# A minibinder against a DUF2764 protein

The starting design is a helical minibinder of 84 residues, modelled against a DUF2764 domain-containing protein from Marinifilum.

Target: MANMIYLLSSLPSLSFDQHPPITMEEFLSDAKAQLGSGRFQKLESLDFKEVDTFNKDLKGFDKIMLQYRDDLKEIRKAKAENRTPGLMILSNDLVSKNPLECEKSIMKWQWDELSSLEAGENFTFTEILIYKLKLQILSRLESFQVEKGRQVLESVVNPKMKEDNS

Starting design: MKKKVKKLLKEALKKKHVKQNPFTRKFIKLILDKVDNGESDEEIKKLLYLFLPVLQKIINSNRYSKEVKEEFKEIKEAIKKILN

Predicted complex (target, then binder):
Amino acid sequence: MANMIYLLSSLPSLSFDQHPPITMEEFLSDAKAQLGSGRFQKLESLDFKEVDTFNKDLKGFDKIMLQYRDDLKEIRKAKAENRTPGLMILSNDLVSKNPLECEKSIMKWQWDELSSLEAGENFTFTEILIYKLKLQILSRLESFQVEKGRQVLESVVNPKMKEDNS
Amino acid sequence: MKKKVKKLLKEALKKKHVKQNPFTRKFIKLILDKVDNGESDEEIKKLLYLFLPVLQKIINSNRYSKEVKEEFKEIKEAIKKILN
């Protein structure tokens, strides 16, 4: 499959929690040039946020995106009951994290699971789908940095509220 | 030809930015596997000719640092010498 080799081997490396050296638009333009219209439409429909847009060419992805949710329910229940949660997939250290850090830890787990699926492939369409999902994860992580920056700025602009609480 | 290809690609796998680029690394390993399994010189040449535009796209891209481009340029020139 020469087109998959060319597309994948020319793509820049992605690193978790680092700004990607390629935009989603640039990636999709490269993929459109190498994929037939049917595969490109499947790639376009793949959305990290929406399970219903996932196609069956990425087996195991639904488990990665859905199966952690039972552990999140268990974390909330155990916290309300003041007990240690019985988790099947996620780490117990998520119990002590704020909502943003918890979301980042879940995306790190998802990133590592996607990397495991990628390692089992050999120049396949599945690897292109995984690359898109990793770009979506990086985009979400960047939005967390913007949100943290706004929160820090607000605390600097309104310091008297913190002094009132001392 | 196969001996030169094998030596070149084994040295390429040791390079820092090849180690850090999993798809390029995977492609090099695919070529090495074909060499070790007795694939014809013609088929090996086809794979090397496919590798040249991959490397050229990396070299020409704004997506990569100058250090990365220099390393892949060295690999490209060595492949061109094998292909004549």
């Amino acid at each position: 499959m020469a087109n998959m080799i060319y597309l994948l081997s020319s793509l820049p490396s992605l690193s978790f929690d680092q700004h990607p050296p390629i935009t989603m638009e640039e990636f999709l333009s490269d993929a459109k040039a190498q994929l037939g219209s049917g595969r490109f439409q499947k790639l376009e429909s793949l959305d990290f946020k929406e399970v219903d847009t996932f196609n069956k060419d990425l087996k195991g992805f639904d488990k990665i995106m859905l199966q952690y949710r039972d552990d999140l329910k268990e974390i909330r229940k155990a916290k309300a009951e003041n007990r240690t949660p019985g988790l099947m997939i996620l780490s117990n250290d998520l119990v002590s994290k704020n909502p943003l850090e918890c979301e980042k830890s879940i995306m790190k787990w998802q990133w590592d699971e996607l990397s495991s699926l990628e390692a089992g492939e050999n120049f396949t369409f599945t690897e292109i789908l995984i690359y898109k999902l990793k770009l979506q994860i990086l985009s979400r992580l960047e939005s967390f940095q913007v949100e943290k920056g706004r929160q820090v700025l607000e605390s600097v602009v309104n310091p008297k509220m913190k002094e009132d609480n001392s | 030809m196969k001996k030169k290809v094998k030596k070149l690609l084994k040295e390429a796998l040791k390079k820092k930015h090849v180690k850090q680029n999993p798809f390029t690394r995977k492609f090099i390993k695919l070529i090495l596997d074909k060499v070790d399994n007795g694939e014809s010189d013609e088929e090996i040449k086809k794979l090397l000719y496919l590798f040249l535009p991959v490397l050229q796209k990396i070299i020409n891209s704004n997506r990569y640092s100058k250090e990365v481009k220099e390393e892949f340029k060295e690999i490209k020139e060595a492949i061109k010498k094998i292909l004549n």

The binder's helices 3 and 4 form most of the interface. Helix 3 sets F23, K26, F27 and L30 against a surface running from the target's N-terminal helix to its F123 and E127. Helix 4 lays L50, V54, K57 and I58 along that same N-terminal helix. In the following binder loop, R63 and Y64 cover target P12, while binder Q20 and T24 hydrogen bond to target S13 and S9, respectively.

Every structure here is computed, and every effect on binding is a prediction drawn from those structures rather than a measurement.

## Helices 3 and 4 along the target's N-terminal segment

Round 1 makes the replacement K57Q, which is predicted to weaken binding greatly. Binder K57 rests against target Y6 and S10, hydrogen bonds to that serine and forms a salt bridge with target D30. Glutamine is shorter and neutral, so it cannot supply the charge pair. The variant has no reliable placement on the target, and the starting sequence remains the working design.

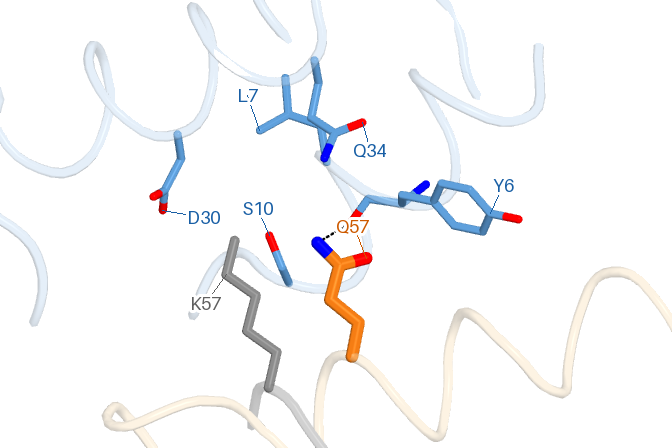
K57Q is shown near target Y6, S10 and D30, with the old side chain in gray, the new one in orange and target residues in blue. Throughout, dashed lines are the polar contacts of just the one model drawn; the description keeps to bonds found in a majority of the models.

Round 2 tries P22K, early in helix 3, and the predicted effect is strongly positive. The proline only grazes target S13. Lysine makes a backbone hydrogen bond to that serine and a salt bridge with target E118, though it also approaches the like charge of target K134. The new bonds plausibly outweigh both that repulsion and the losses elsewhere: binder F23 leaves target E118, and binder K57 gives up its hydrogen bond to target S10. P22K enters the working design.

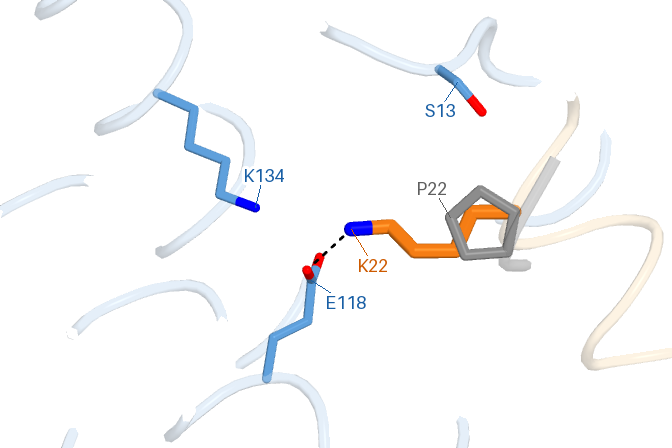
P22K is shown with target S13, E118 and K134.

In round 3, F23H is predicted to weaken binding. Binder F23 lies against target L8 and E127. Histidine keeps the leucine contact, hydrogen bonds to the glutamate and adds a backbone hydrogen bond to target S9. These polar gains apparently do not repay the loss of the larger, more hydrophobic ring, and F23 stays.

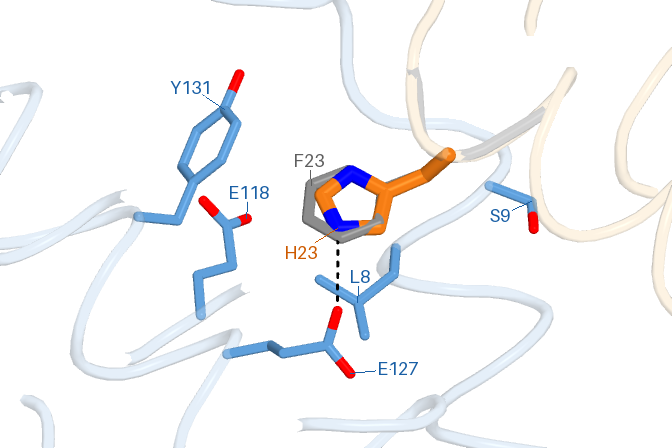
F23H is shown among target L8, S9, E118, E127 and Y131.

Round 4 pairs K22G with F27I, with a strongly negative predicted effect. Glycine removes the side chain that pairs with target E118 and tends to loosen helices. Isoleucine puts a branched side chain where an aromatic ring meets target I5, S9 and F123. The binding mode becomes uncertain, and either replacement could be responsible. Neither is kept.

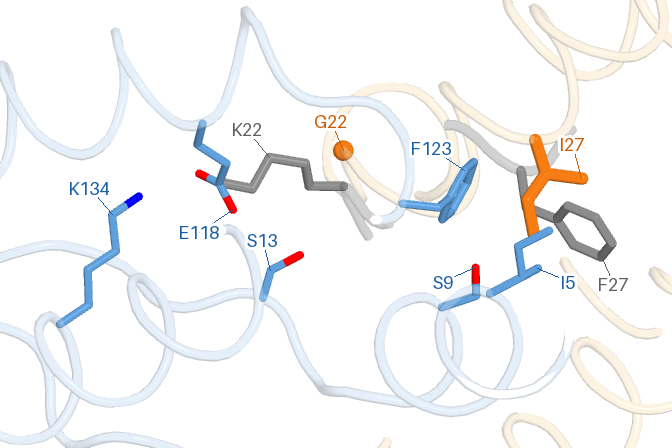
K22G and F27I are shown with target I5, S9, S13, E118, F123 and K134.

K57Y, in round 5, is predicted to weaken binding sharply. Tyrosine still touches target S10, but it loses the lysine's contact with target Y6 and offers target D30 a hydrogen bond in place of a salt bridge. A neutral donor seems a poor substitute for a positive charge here, and the working design is unchanged.

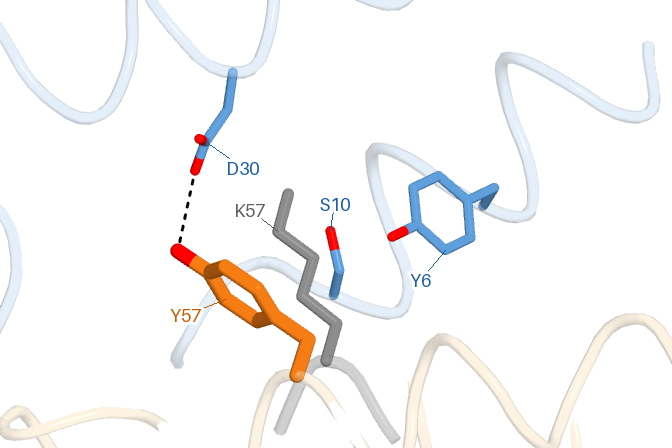
K57Y is shown beside target Y6, S10 and D30.

Round 6 tests K57N, and the predicted effect is large and negative. The short asparagine only brushes target Y6 and S10 and makes no bond to target D30. Together with glutamine and tyrosine, it suggests that this site needs lysine's combination of reach and charge. K57 is retained.

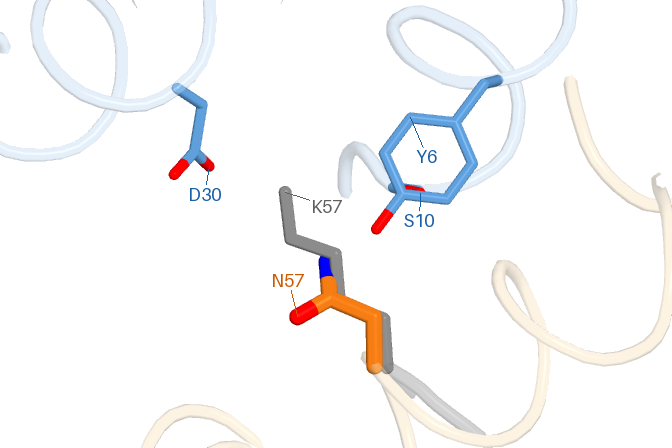
K57N is shown beside target Y6, S10 and D30.

Round 7 introduces V54Q, which is predicted to weaken binding severely. On helix 4, binder V54 nestles against target Y6, S9 and S10. Glutamine is longer and polar, probably a poor fit where the helices meet closely, although no dependable complex emerges to show this. Valine stays.

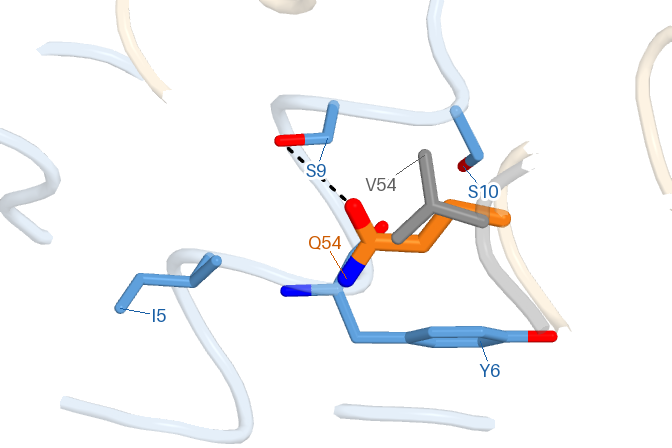
V54Q is shown against target I5, Y6, S9 and S10.

For N21T with V54R, in round 8, the predicted effect is strongly negative. Binder N21, in a loop, only skims target S9 and L11 through S13. Arginine brings bulk and charge into the valine's close-fitting site, and the variant cannot be placed with confidence. Round 7 makes V54R a likely cause, but N21T is not tested alone. Both are dropped.

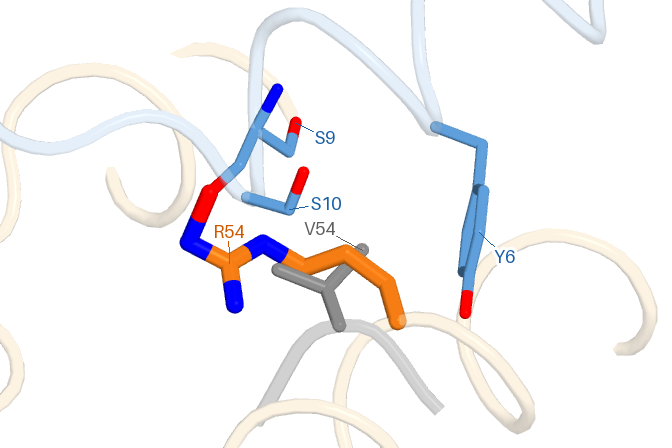
V54R is shown against target Y6, S9 and S10.

Round 9 makes F23I, predicted to weaken binding greatly. Isoleucine is hydrophobic, but it lacks the flat face that phenylalanine presents to target L8 and E127, and the modelled complex is unreliable. Since histidine costs less, ring shape appears to matter as well as hydrophobicity. The working design still carries only P22K.

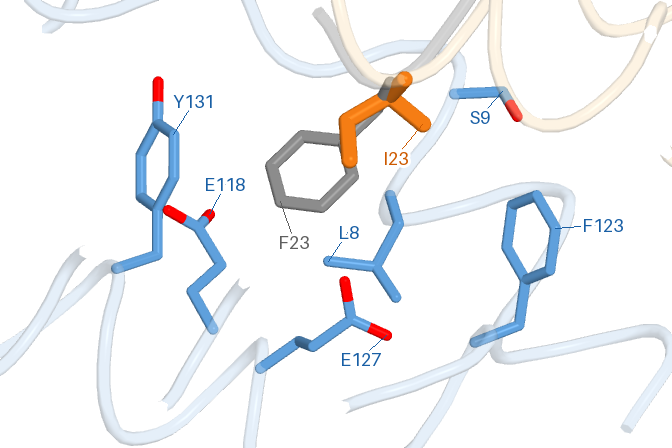
F23I is shown among target L8, F123, E127 and their neighbors.

## Around the target's L11 to S13 loop

In round 10, Y64F is predicted to strengthen binding. The binder's loop tyrosine covers target P12 and hydrogen bonds to the backbone of target S10. Phenylalanine loses that bond but keeps the proline contact, and binder R63 now settles against the same proline. A hydroxyl must shed water to enter an interface, so this one may cost more than its bond returns, or its removal may let the loop sit better. Y64F is carried forward.

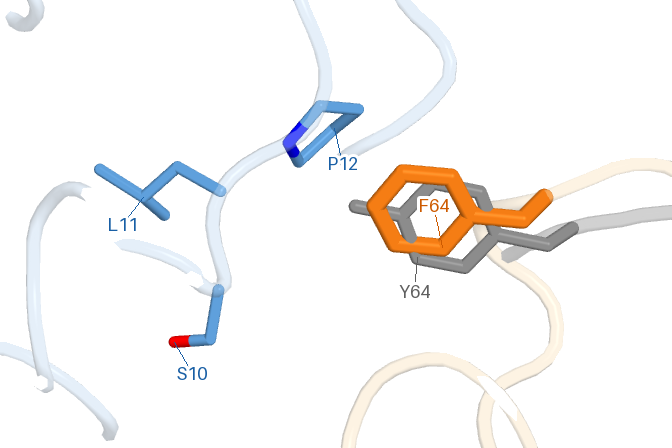
Y64F is shown with target S10, L11 and P12.

Round 11 combines Q20K and T24V, and the predicted effect is positive. At binder position 20, in helix 2, the backbone hydrogen bond to target S13 persists. At position 24, in helix 3, valine gives up threonine's hydrogen bond to the backbone of target S9 and touches that residue only lightly. Binder K22 also loses its backbone bond to target S13, and binder F23 loses a contact with target Y131. These contacts do not explain the gain. Both replacements join the working design.

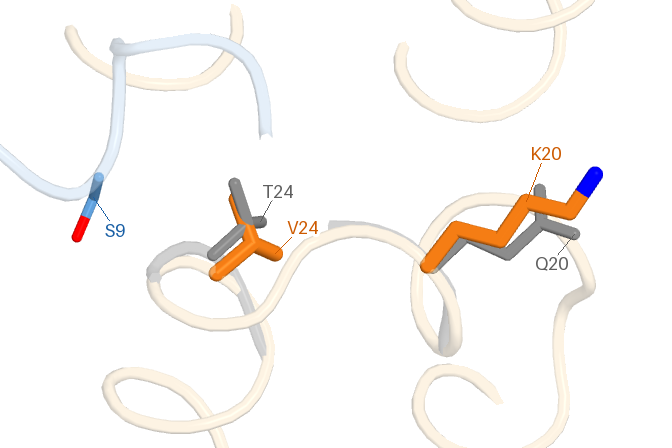
Q20K and T24V are shown with target S9.

Round 12 applies F23H to this updated design, where it is predicted to weaken binding. Phenylalanine now lies against target L8, F123 and E127. Histidine contacts target L8, S9 and F123 and forms the same hydrogen bonds as in round 3. Agreement across the two backgrounds supports a preference for a nonpolar ring, and F23 remains.

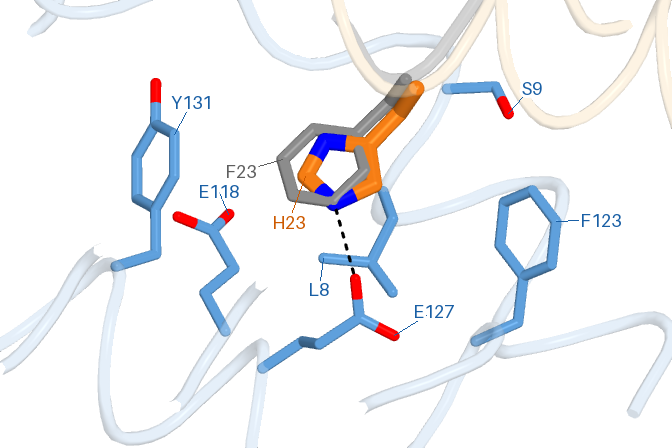
F23H is shown among target L8, S9, F123, E127 and their neighbors.

Round 13 brings N21Q and R63K, and the predicted effect is about neutral. Binder Q21 turns a glancing contact into a hydrogen bond with the backbone of target S13. Binder K63 keeps arginine's contact with target I22, leaves target P12 and shifts the salt bridge from target D30 to E26. Binder K22, F23 and F27 also gain contacts. The two loop positions may be tolerant, or their effects may cancel. The working design keeps N21 and R63.

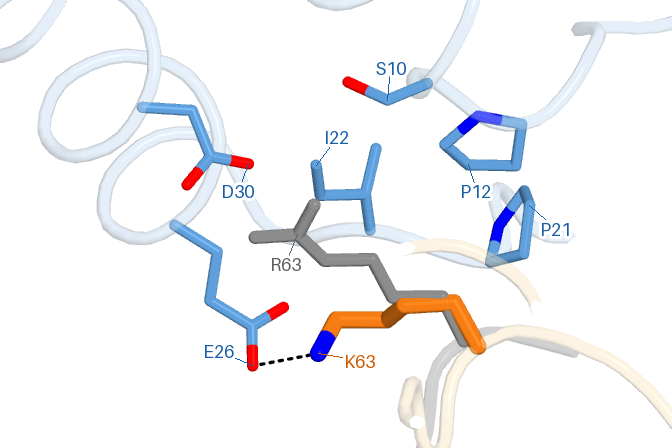
R63K is shown near target P12, I22, E26 and D30.

F23L and F64I, made together in round 14, are predicted to weaken binding substantially. Each trades a ring for a branched aliphatic side chain, the first against target L8, F123 and E127, the second against target P12. No trustworthy arrangement results. The outcome fits the ring preference at binder position 23, but it cannot establish one at position 64. Both phenylalanines stay.

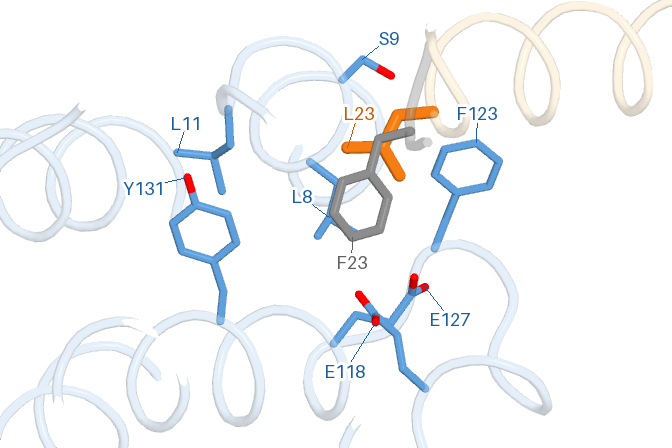
F23L is shown among target L8, F123, E127 and their neighbors.

Round 15 makes K20Q, leaving predicted binding essentially unchanged. Either residue bonds to target S13 through its backbone, which would explain why the side chain matters little. Because this variant keeps V24 while undoing Q20K, it points to T24V as the source of the gain in round 11. K20 stays in the working design.

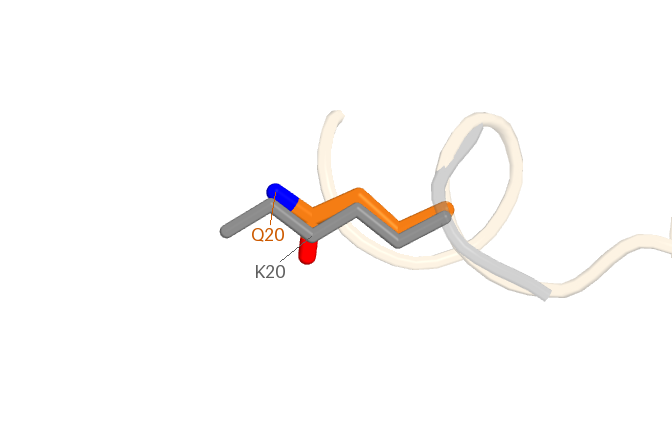
K20Q is shown with no target residue close enough to be drawn.

## The contacts at target A2, I5 and F123

Round 16 couples L30D with L50A, and the predicted effect is strongly negative. Binder L30, on helix 3, leans on target F123, while binder L50, on helix 4, covers target A2 and I5. Aspartate brings charge to a nonpolar contact, and alanine removes most of a packing side chain. The variant has no well-defined position on the target, and the two effects cannot be separated. Both leucines are kept.

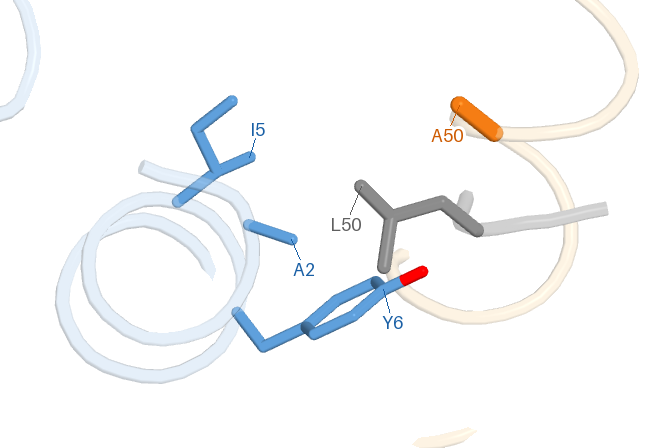
L50A is shown with target A2, I5 and Y6.

## The interface as a whole

The best design is the one reached in round 11. It carries Q20K, P22K, T24V and Y64F, has a confidently modelled interface, and is predicted to bind much more strongly than the start.

Final design: MKKKVKKLLKEALKKKHVKKNKFVRKFIKLILDKVDNGESDEEIKKLLYLFLPVLQKIINSNRFSKEVKEEFKEIKEAIKKILN

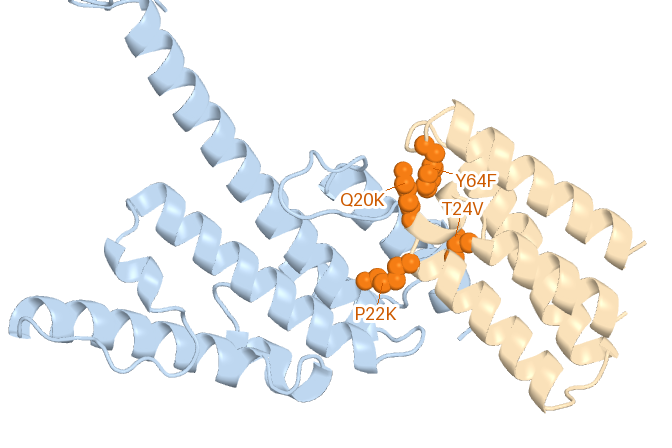
The whole final complex is shown with the target in pale blue, the binder in pale orange and the side chains that differ from the start as orange spheres.

The predictions favor a nonpolar center flanked by positive charges. At the center, binder position 23 prefers phenylalanine against target L8 and F123, and position 54 prefers compact valine against target Y6 and S9. Binder F27, L30 and L50 extend this surface, though they are replaced only in pairs of edits. Phenylalanine is favored over tyrosine at position 64 and, by inference, valine over threonine at position 24.

Around that center, the predictions favor lysine at binder position 57, facing target D30, and at position 22, facing target E118. Binder K26 pairs with target E127 but is untested. Position 63 forms a salt bridge as either arginine or lysine, and position 20 accepts lysine or glutamine.

The changes to avoid are neutral residues at binder position 57, long polar side chains at 54, and polar or aliphatic substitutes for the ring at 23. On this surface, a well-fitted nonpolar side chain is often predicted to serve better than one that adds a hydrogen bond.